# Side-chain swaps in an antibody Fv against a SiaC family protein

The target is a SiaC family regulatory phosphoprotein domain-containing protein from Cytophagales.

Target sequence, possibly a single domain: MNDLSIKGYACSPTVYFNDQTGELTLDGEYYQEYDVAFFKPVYDWLDGYLRKKGRKITVNLKLSHLNSSARRRIDQILECLQDYHTSHKGKVMVKWFYFDTDTKEEGIELAETFNNLPIHVLPV

Starting Fv, numbered sequentially along each chain: VH: EVKLEESGGGLVQPGGSMKLSCVASRFIFYNFRLNWVRQSPEKGLEWVAQIKDKDEGYATHYAESVKGRFTISRDDSKSSVYLQMNNLRAEDTGIYYCTGIVKSNWGQGTLVTVSA VL: DIVMTQAAPSVPVTPGESVSISCRSSKSNTSRSGDIKLYWFLQRPGQSPQLLIYRASNRKSGVPDRFSGSGSGTAFTLRISRVEAEDVGVYYCMQSQQDPSTFGAGTKLELK

A model of the two together, with the target as the first chain:
Amino acid sequence: MNDLSIKGYACSPTVYFNDQTGELTLDGEYYQEYDVAFFKPVYDWLDGYLRKKGRKITVNLKLSHLNSSARRRIDQILECLQDYHTSHKGKVMVKWFYFDTDTKEEGIELAETFNNLPIHVLPV
Amino acid sequence: EVKLEESGGGLVQPGGSMKLSCVASRFIFYNFRLNWVRQSPEKGLEWVAQIKDKDEGYATHYAESVKGRFTISRDDSKSSVYLQMNNLRAEDTGIYYCTGIVKSNWGQGTLVTVSA
Amino acid sequence: DIVMTQAAPSVPVTPGESVSISCRSSKSNTSRSGDIKLYWFLQRPGQSPQLLIYRASNRKSGVPDRFSGSGSGTAFTLRISRVEAEDVGVYYCMQSQQDPSTFGAGTKLELK
Repeated sequence: MNDLSIKGYACSPTVYFNDQTGELTLDGEYYQEYDVAFFKPVYDWLDGYLRKKGRKITVNLKLSHLNSSARRRIDQILECLQDYHTSHKGKVMVKWFYFDTDTKEEGIELAETFNNLPIHVLPV
Repeated sequence: EVKLEESGGGLVQPGGSMKLSCVASRFIFYNFRLNWVRQSPEKGLEWVAQIKDKDEGYATHYAESVKGRFTISRDDSKSSVYLQMNNLRAEDTGIYYCTGIVKSNWGQGTLVTVSA
Repeated sequence: DIVMTQAAPSVPVTPGESVSISCRSSKSNTSRSGDIKLYWFLQRPGQSPQLLIYRASNRKSGVPDRFSGSGSGTAFTLRISRVEAEDVGVYYCMQSQQDPSTFGAGTKLELK
């Protein structure tokens, strides 16, 4: 399969998922409502990518201004990654990057919610 | 799989002291704000204390019912959180758990019984 | 502190029935971003609490799909369709919107 590349807009992040390195990045603000056209390619790529065992995946999340819809989408991504990791199909590491108190709080909550993933909450 | 193991509970007389420990494994410990939550038949699940992370200055917060008597602390190098309990009262009896803020994982708990 | 109220202390149920467990908060659990920090736990007899539902409506991995959460603002519901014997225990709601996190008193699900 090929890399996934989606250029970000004002309310949706830039997405770059590298098939060969396993480095998956979402970067930017994410508060788009009714985001099926944006999210479906992202999730479909990931679902297809995770069919192969033995992958070593690093996820970089540089997200801010998440609304409830966007947060639900991130939860969906992290759920499938956690299942992949805990079922021993492959290895996943997640990096959440924060630049203020609000983004740090969001990262901590994500790390606790998905505490069977190694989620590092890191300053930018 | 994340694992939380509480210890240090037991029987103690009113006015006594006890220190609880909790060790976390397979856990990015320094990310988390750590809490003690206790459970009794009369009050159910009740938050007791929280300690924040290093970047937050390890700030501590306590339930009013335990303020001045209990002290929470942590040692990130040992992936451990502690609860020093002084001047114990009968109403402090219960099972004590350590958790994060979401409380997605719970250990077995450690039983504290304060009885004359 | 935010008070969490579970009005029913127990609910008797026949296996195969569906039930709903209610939880109300004294203050809205919806943030400005629409984030809902409301959680549901099950404590089976002799066990520690376990997380079932996070952020009002999301099932934790491994939780059967007969469990579902709904609600917003101050009123929340946990629904269990086709109750099974292993669903017996005490169900707690918890808010994490405001420190300190606070729990409801619990609702005990009992088989008739």

All structures and binding outcomes here are computed predictions, not experimental measurements.

## Contacts with the target's helices

The first design combines VH V102K with VL S33T/S61Y. At the start, VH V102 in CDR-H3 lies against target E109 and E112, and its backbone hydrogen-bonds to the latter. VL S33 shares a backbone hydrogen bond with target S68, and VL S61 hydrogen-bonds to target D83. The calculation strongly disfavors the combination and finds no reliable pose. Lysine may fit poorly in the valine's place despite the nearby acids, but any of the swaps could be responsible.

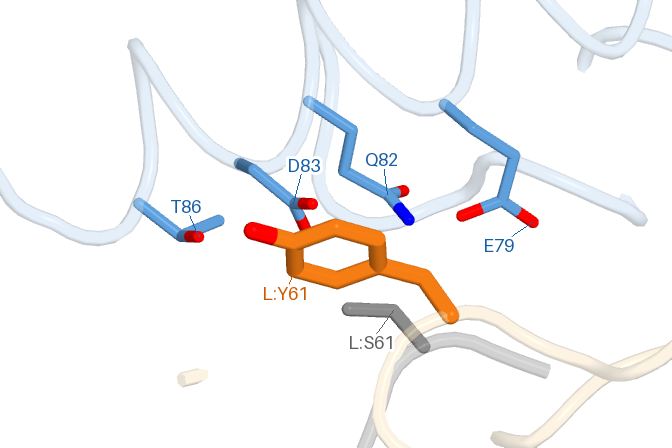
VL S61Y overlaid on the earlier pose near target E79, Q82, D83 and T86, with the old side chain gray, the new one orange and the target blue. Dashes in these pictures mark polar contacts in a single prediction; the text counts only contacts that most of the models share.

VH R33Y, also made on the starting Fv, replaces a CDR-H1 arginine that forms a salt bridge with target E105. The prediction is essentially unchanged, and the swap is not kept. The tyrosine rests on target E105 and I108, while VH E56 gains a salt bridge to target K104 and VH I101 loses its packing on target E112. These gains and losses plausibly cancel.

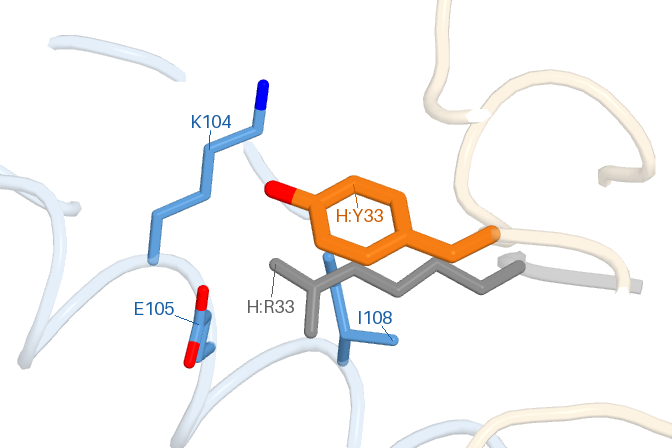
VH R33Y beside target K104, E105 and I108.

The next design is VH F32Y/D53E with VL R55Y. VH F32 packs against target A111 and E112, and VH D53 pairs with target K104. VL R55 forms a salt bridge with target D75 and lies against the like-charged target R71. This set comes out behind the start in the prediction, with no dependable placement of the Fv. An added hydroxyl, a longer acid or a lost positive charge could each disturb the fit.

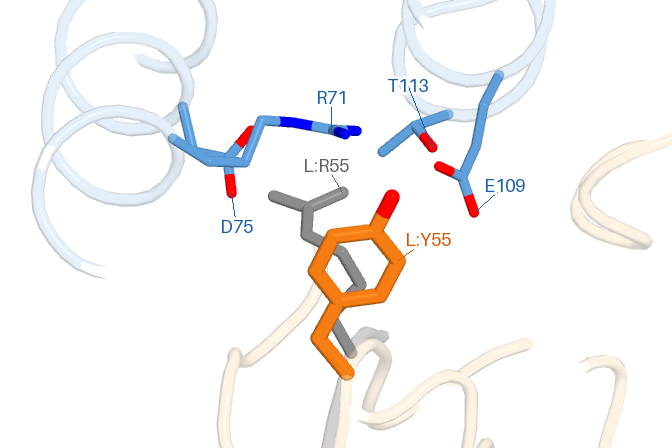
VL R55Y overlaid on the earlier pose near target R71, D75, E109 and T113.

VH R33Y returns alongside VH S104A and VL N58F. Besides the arginine's bridge to target E105, the affected contacts are the hydrogen bonds from VH S104 to target N115 and the E112 backbone, and the faint contact of VL N58 with target R72 and D75. The calculation favors this design, which becomes the best so far. VH Y33 packs on target I108, VH A104 on target E112, and VL F58 across target R71, R72 and D75. Nearby, VH E56 replaces VH D55 in a salt bridge to target K104, and VL Y54 hydrogen-bonds to target D75. An aromatic ring suits the long arginine side chains, but the credit cannot be assigned. Because VH R33Y alone is neutral, the gain probably involves at least one of the other swaps.

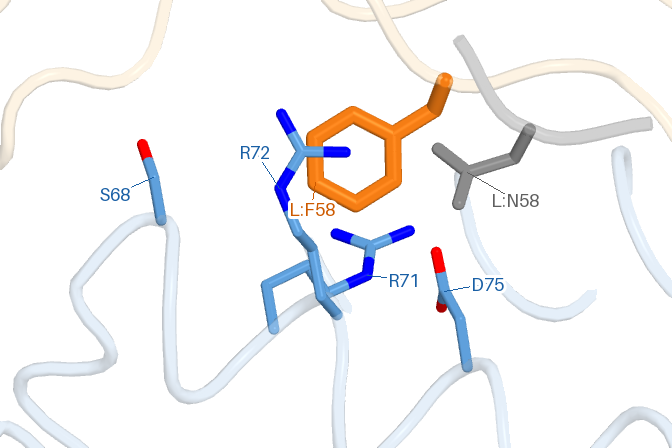
VL N58F beside target S68, R71, R72 and D75.

## CDR-H1, CDR-H3 and their surroundings

Building on that design, VH R26G/Y33G/V102E alters a residue that grazes target N115, the ring on target I108 and the valine against target E109 and E112. Together the swaps are expected to hurt badly, and no convincing complex emerges. Glycine removes the ring's packing and glutamate puts an acid among acids, so there is more than one likely cause.

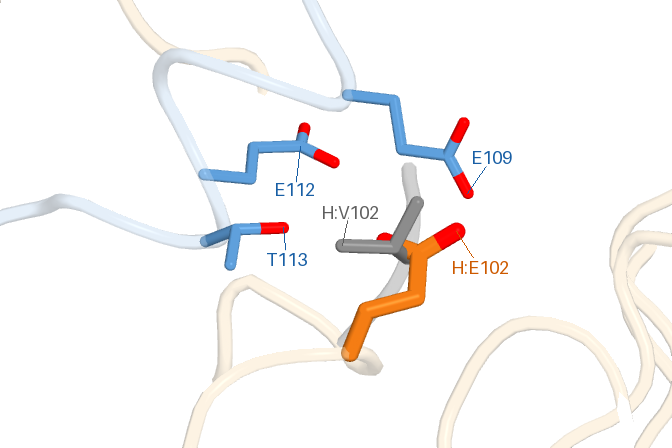
VH V102E with target E109, E112 and T113.

VH G100R places a long, charged side chain where glycine only brushes target E112. It comes out far behind the best design so far in the prediction, and the pose becomes uncertain. The charge complements the glutamate, so lack of room is the likelier explanation.

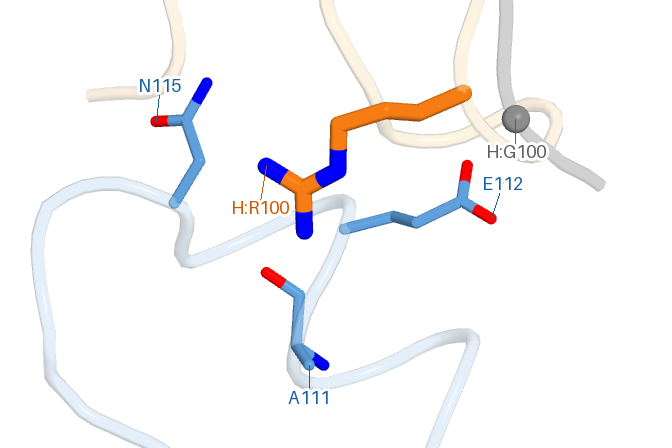
VH G100R overlaid on the earlier pose near target A111, E112 and N115.

VH F27L changes a CDR-H1 residue with no persistent target contact. The calculation is indifferent, and phenylalanine stays. Leucine makes no lasting contact either, consistent with a position outside the binding surface.

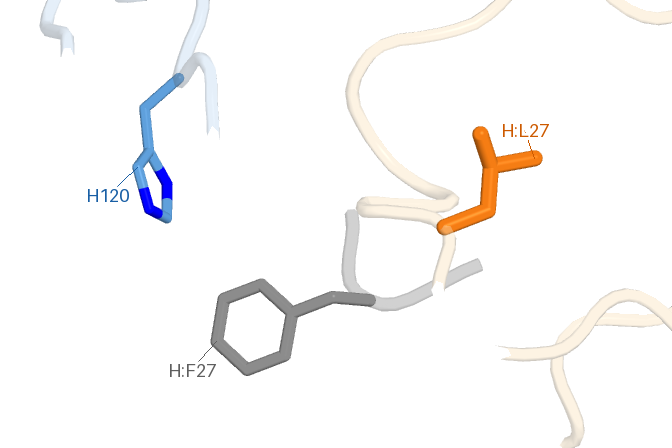
VH F27L with target H120.

VH Y33V shortens the side chain that rests on target I108. This single swap is strongly disfavored by the calculation, which no longer settles on a pose. Arginine and tyrosine both serve here, whereas valine and the glycine-containing design fare badly, suggesting that the position needs enough length to reach the target helix.

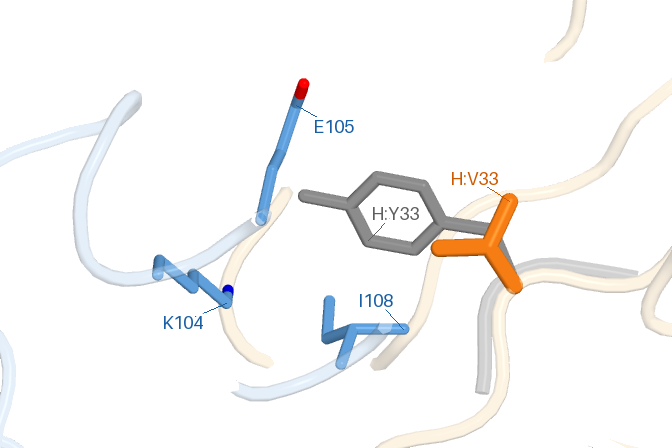
VH Y33V overlaid on the earlier pose near target K104, E105 and I108.

VH F27W/G100A with VL Y39W enlarges residues that contribute little direct contact. VH F27 has no steady partner, VH G100 skims target E112, and VL Y39 by now only skims target E109. The combination is expected to hurt and is dropped. VH A100 packs on target E112, but neither tryptophan adds contact. VH D55 regains its bridge to target K104, while VL R55 stops packing on target E109. The extra bulk may shift the loops, though the contacts do not identify a cause.

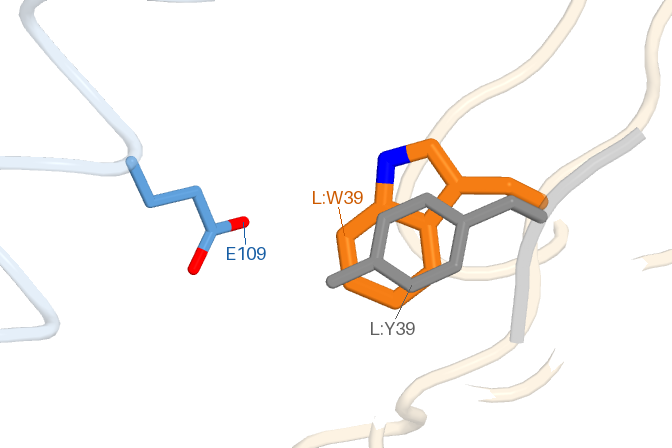
VL Y39W beside target E109.

## The VH and VL flanks

Another design joins VH I28T to VL R55Y/K60W. VH I28 covers target P118, I119 and H120. VL R55 lies against target R71 and now pairs with target E109, while VL K60 has marginal contact with target T113 and N115. In the prediction this design falls far behind the best so far and lacks a trustworthy pose. Lost hydrophobic surface or a lost salt bridge could explain it. Both designs containing VL R55Y fare poorly, but neither isolates that swap.

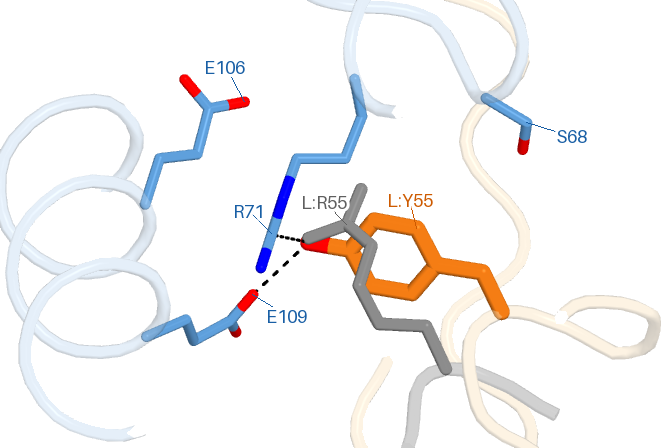
VL R55Y with target S68, R71, E106 and E109.

VH E56S removes a CDR-H2 acid that forms a salt bridge with target K104. The swap is expected to help and is carried forward. Serine keeps a hydrogen bond to the same lysine. The contacts alone do not explain the gain, although VH D53 and D55 already supply negative charge, so a neutral partner may suit this crowded acidic loop.

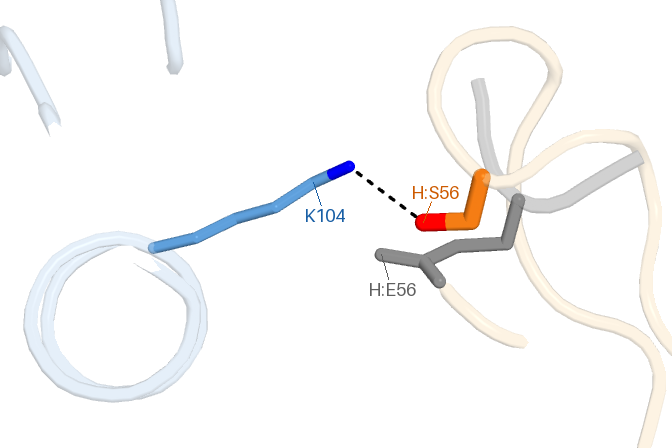
VH E56S beside target K104.

VH N31Q then lengthens a CDR-H1 amide that hydrogen-bonds to the backbone of target I119 and V121 and packs on the valine. It comes out ahead in the prediction, giving a new best design so far. Glutamine makes the same contacts. Its extra methylene may let it meet the target strand with better geometry.

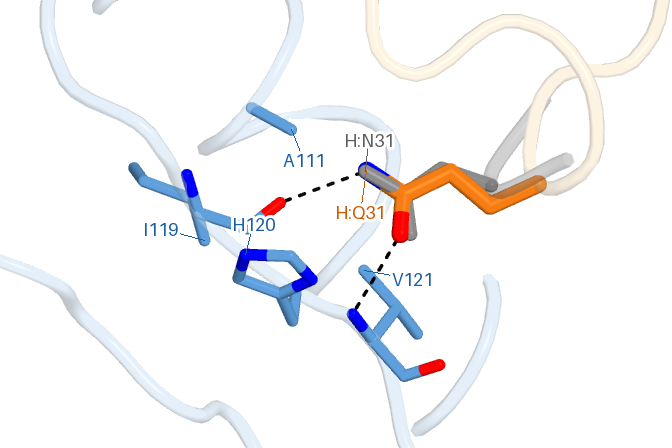
VH N31Q beside target A111, I119, H120 and V121.

## The VL loops

VL K37R/Y54I/R55N is made on that design. VL K37 is in slight contact with target E109, and the framework residue VL Y54 hydrogen-bonds to target D75 and packs on target T113. VL R55 bridges to target E109 and lies against target R71. The calculation disfavors the set, and it is not retained. VL R37 gains a salt bridge to target E109, but VL I54 keeps only the packing on target T113, and VL N55 hardly reaches target R71. VL F58 also loses contact with that arginine. The new bridge apparently fails to offset the losses around CDR-L2.

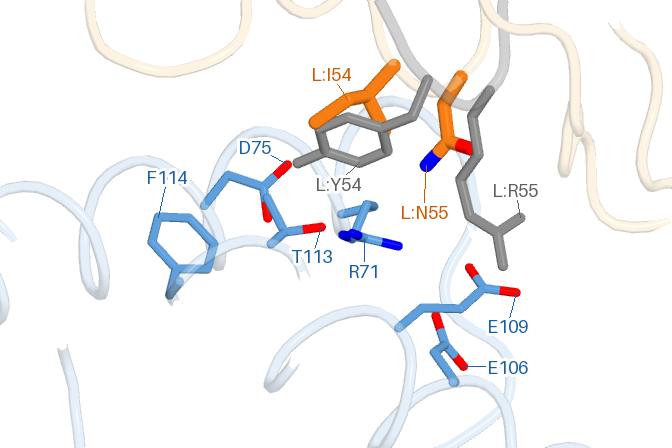
VL Y54I/R55N with target R71, D75, E106, E109, T113 and F114.

VL S33Y/K60Y/S96I changes one residue in each VL CDR. Neither serine has a steady target contact at this stage, and VL K60 only grazes target T113 and N115. This design is favored by the calculation over the best so far and is kept. VL Y33 packs on and hydrogen-bonds to target H65, VL Y60 rests on target T113 and hydrogen-bonds to target N115, and VL I96 just reaches target E109. Salt bridges also form from VL K37 to target E109 and from VL R55 to target E106, although VL hydrogen bonds to target R72 and Q82 disappear, as does the packing of VH A104. The tyrosines plausibly help by extending the interface, but neither is tested alone.

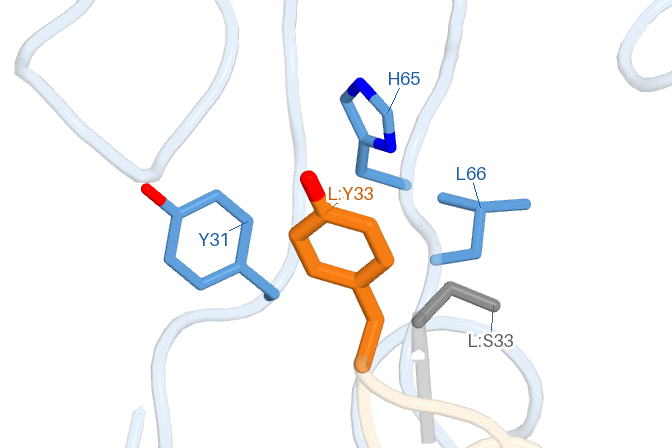
VL S33Y near target Y31, H65 and L66, with the old binder overlaid on the new pose.

## The whole interface

The best design overall carries VH N31Q/R33Y/E56S/S104A and VL S33Y/N58F/K60Y/S96I. It comes out far ahead of the start in the prediction, with a confidently modelled interface.

Its sequence is: VH: EVKLEESGGGLVQPGGSMKLSCVASRFIFYQFYLNWVRQSPEKGLEWVAQIKDKDSGYATHYAESVKGRFTISRDDSKSSVYLQMNNLRAEDTGIYYCTGIVKANWGQGTLVTVSA VL: DIVMTQAAPSVPVTPGESVSISCRSSKSNTSRYGDIKLYWFLQRPGQSPQLLIYRASFRYSGVPDRFSGSGSGTAFTLRISRVEAEDVGVYYCMQIQQDPSTFGAGTKLELK

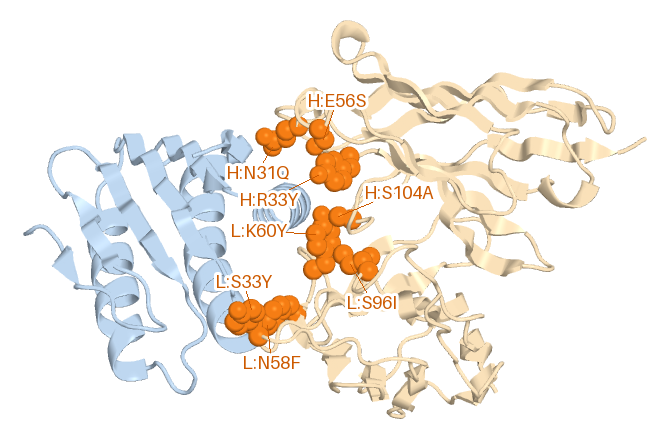
The final complex, with the target pale blue, the binder pale orange and side chains that differ from the start as orange spheres.

The predictions favor a binder that covers the target helix from K104 to T113 with nonpolar side chains and places complementary charges around them. VH F32, Y33, I101 and V102 pack over target I108, E109, A111 and E112, while the CDR-H3 backbone hydrogen-bonds to target E112. VH K52 meets target E105, and VL K37 and R55 meet target E106 and E109. Target K104 is matched by the acidic VH D53 and the small, neutral VH S56.

At the edges, the calculation prefers glutamine at VH 31 for the backbone of target I119 and V121, with the hydrophobic VH I28 beside it. The favored designs also place aromatic rings at VL 33, 54, 58 and 60, against target H65, R71, R72, D75, T113 and N115.

The clearest changes to avoid are a short side chain at VH 33 and a bulky one at VH 100. Charged residues at VH 102 and replacements of VL R55 also accompany poorer predictions, though only in combination with other swaps.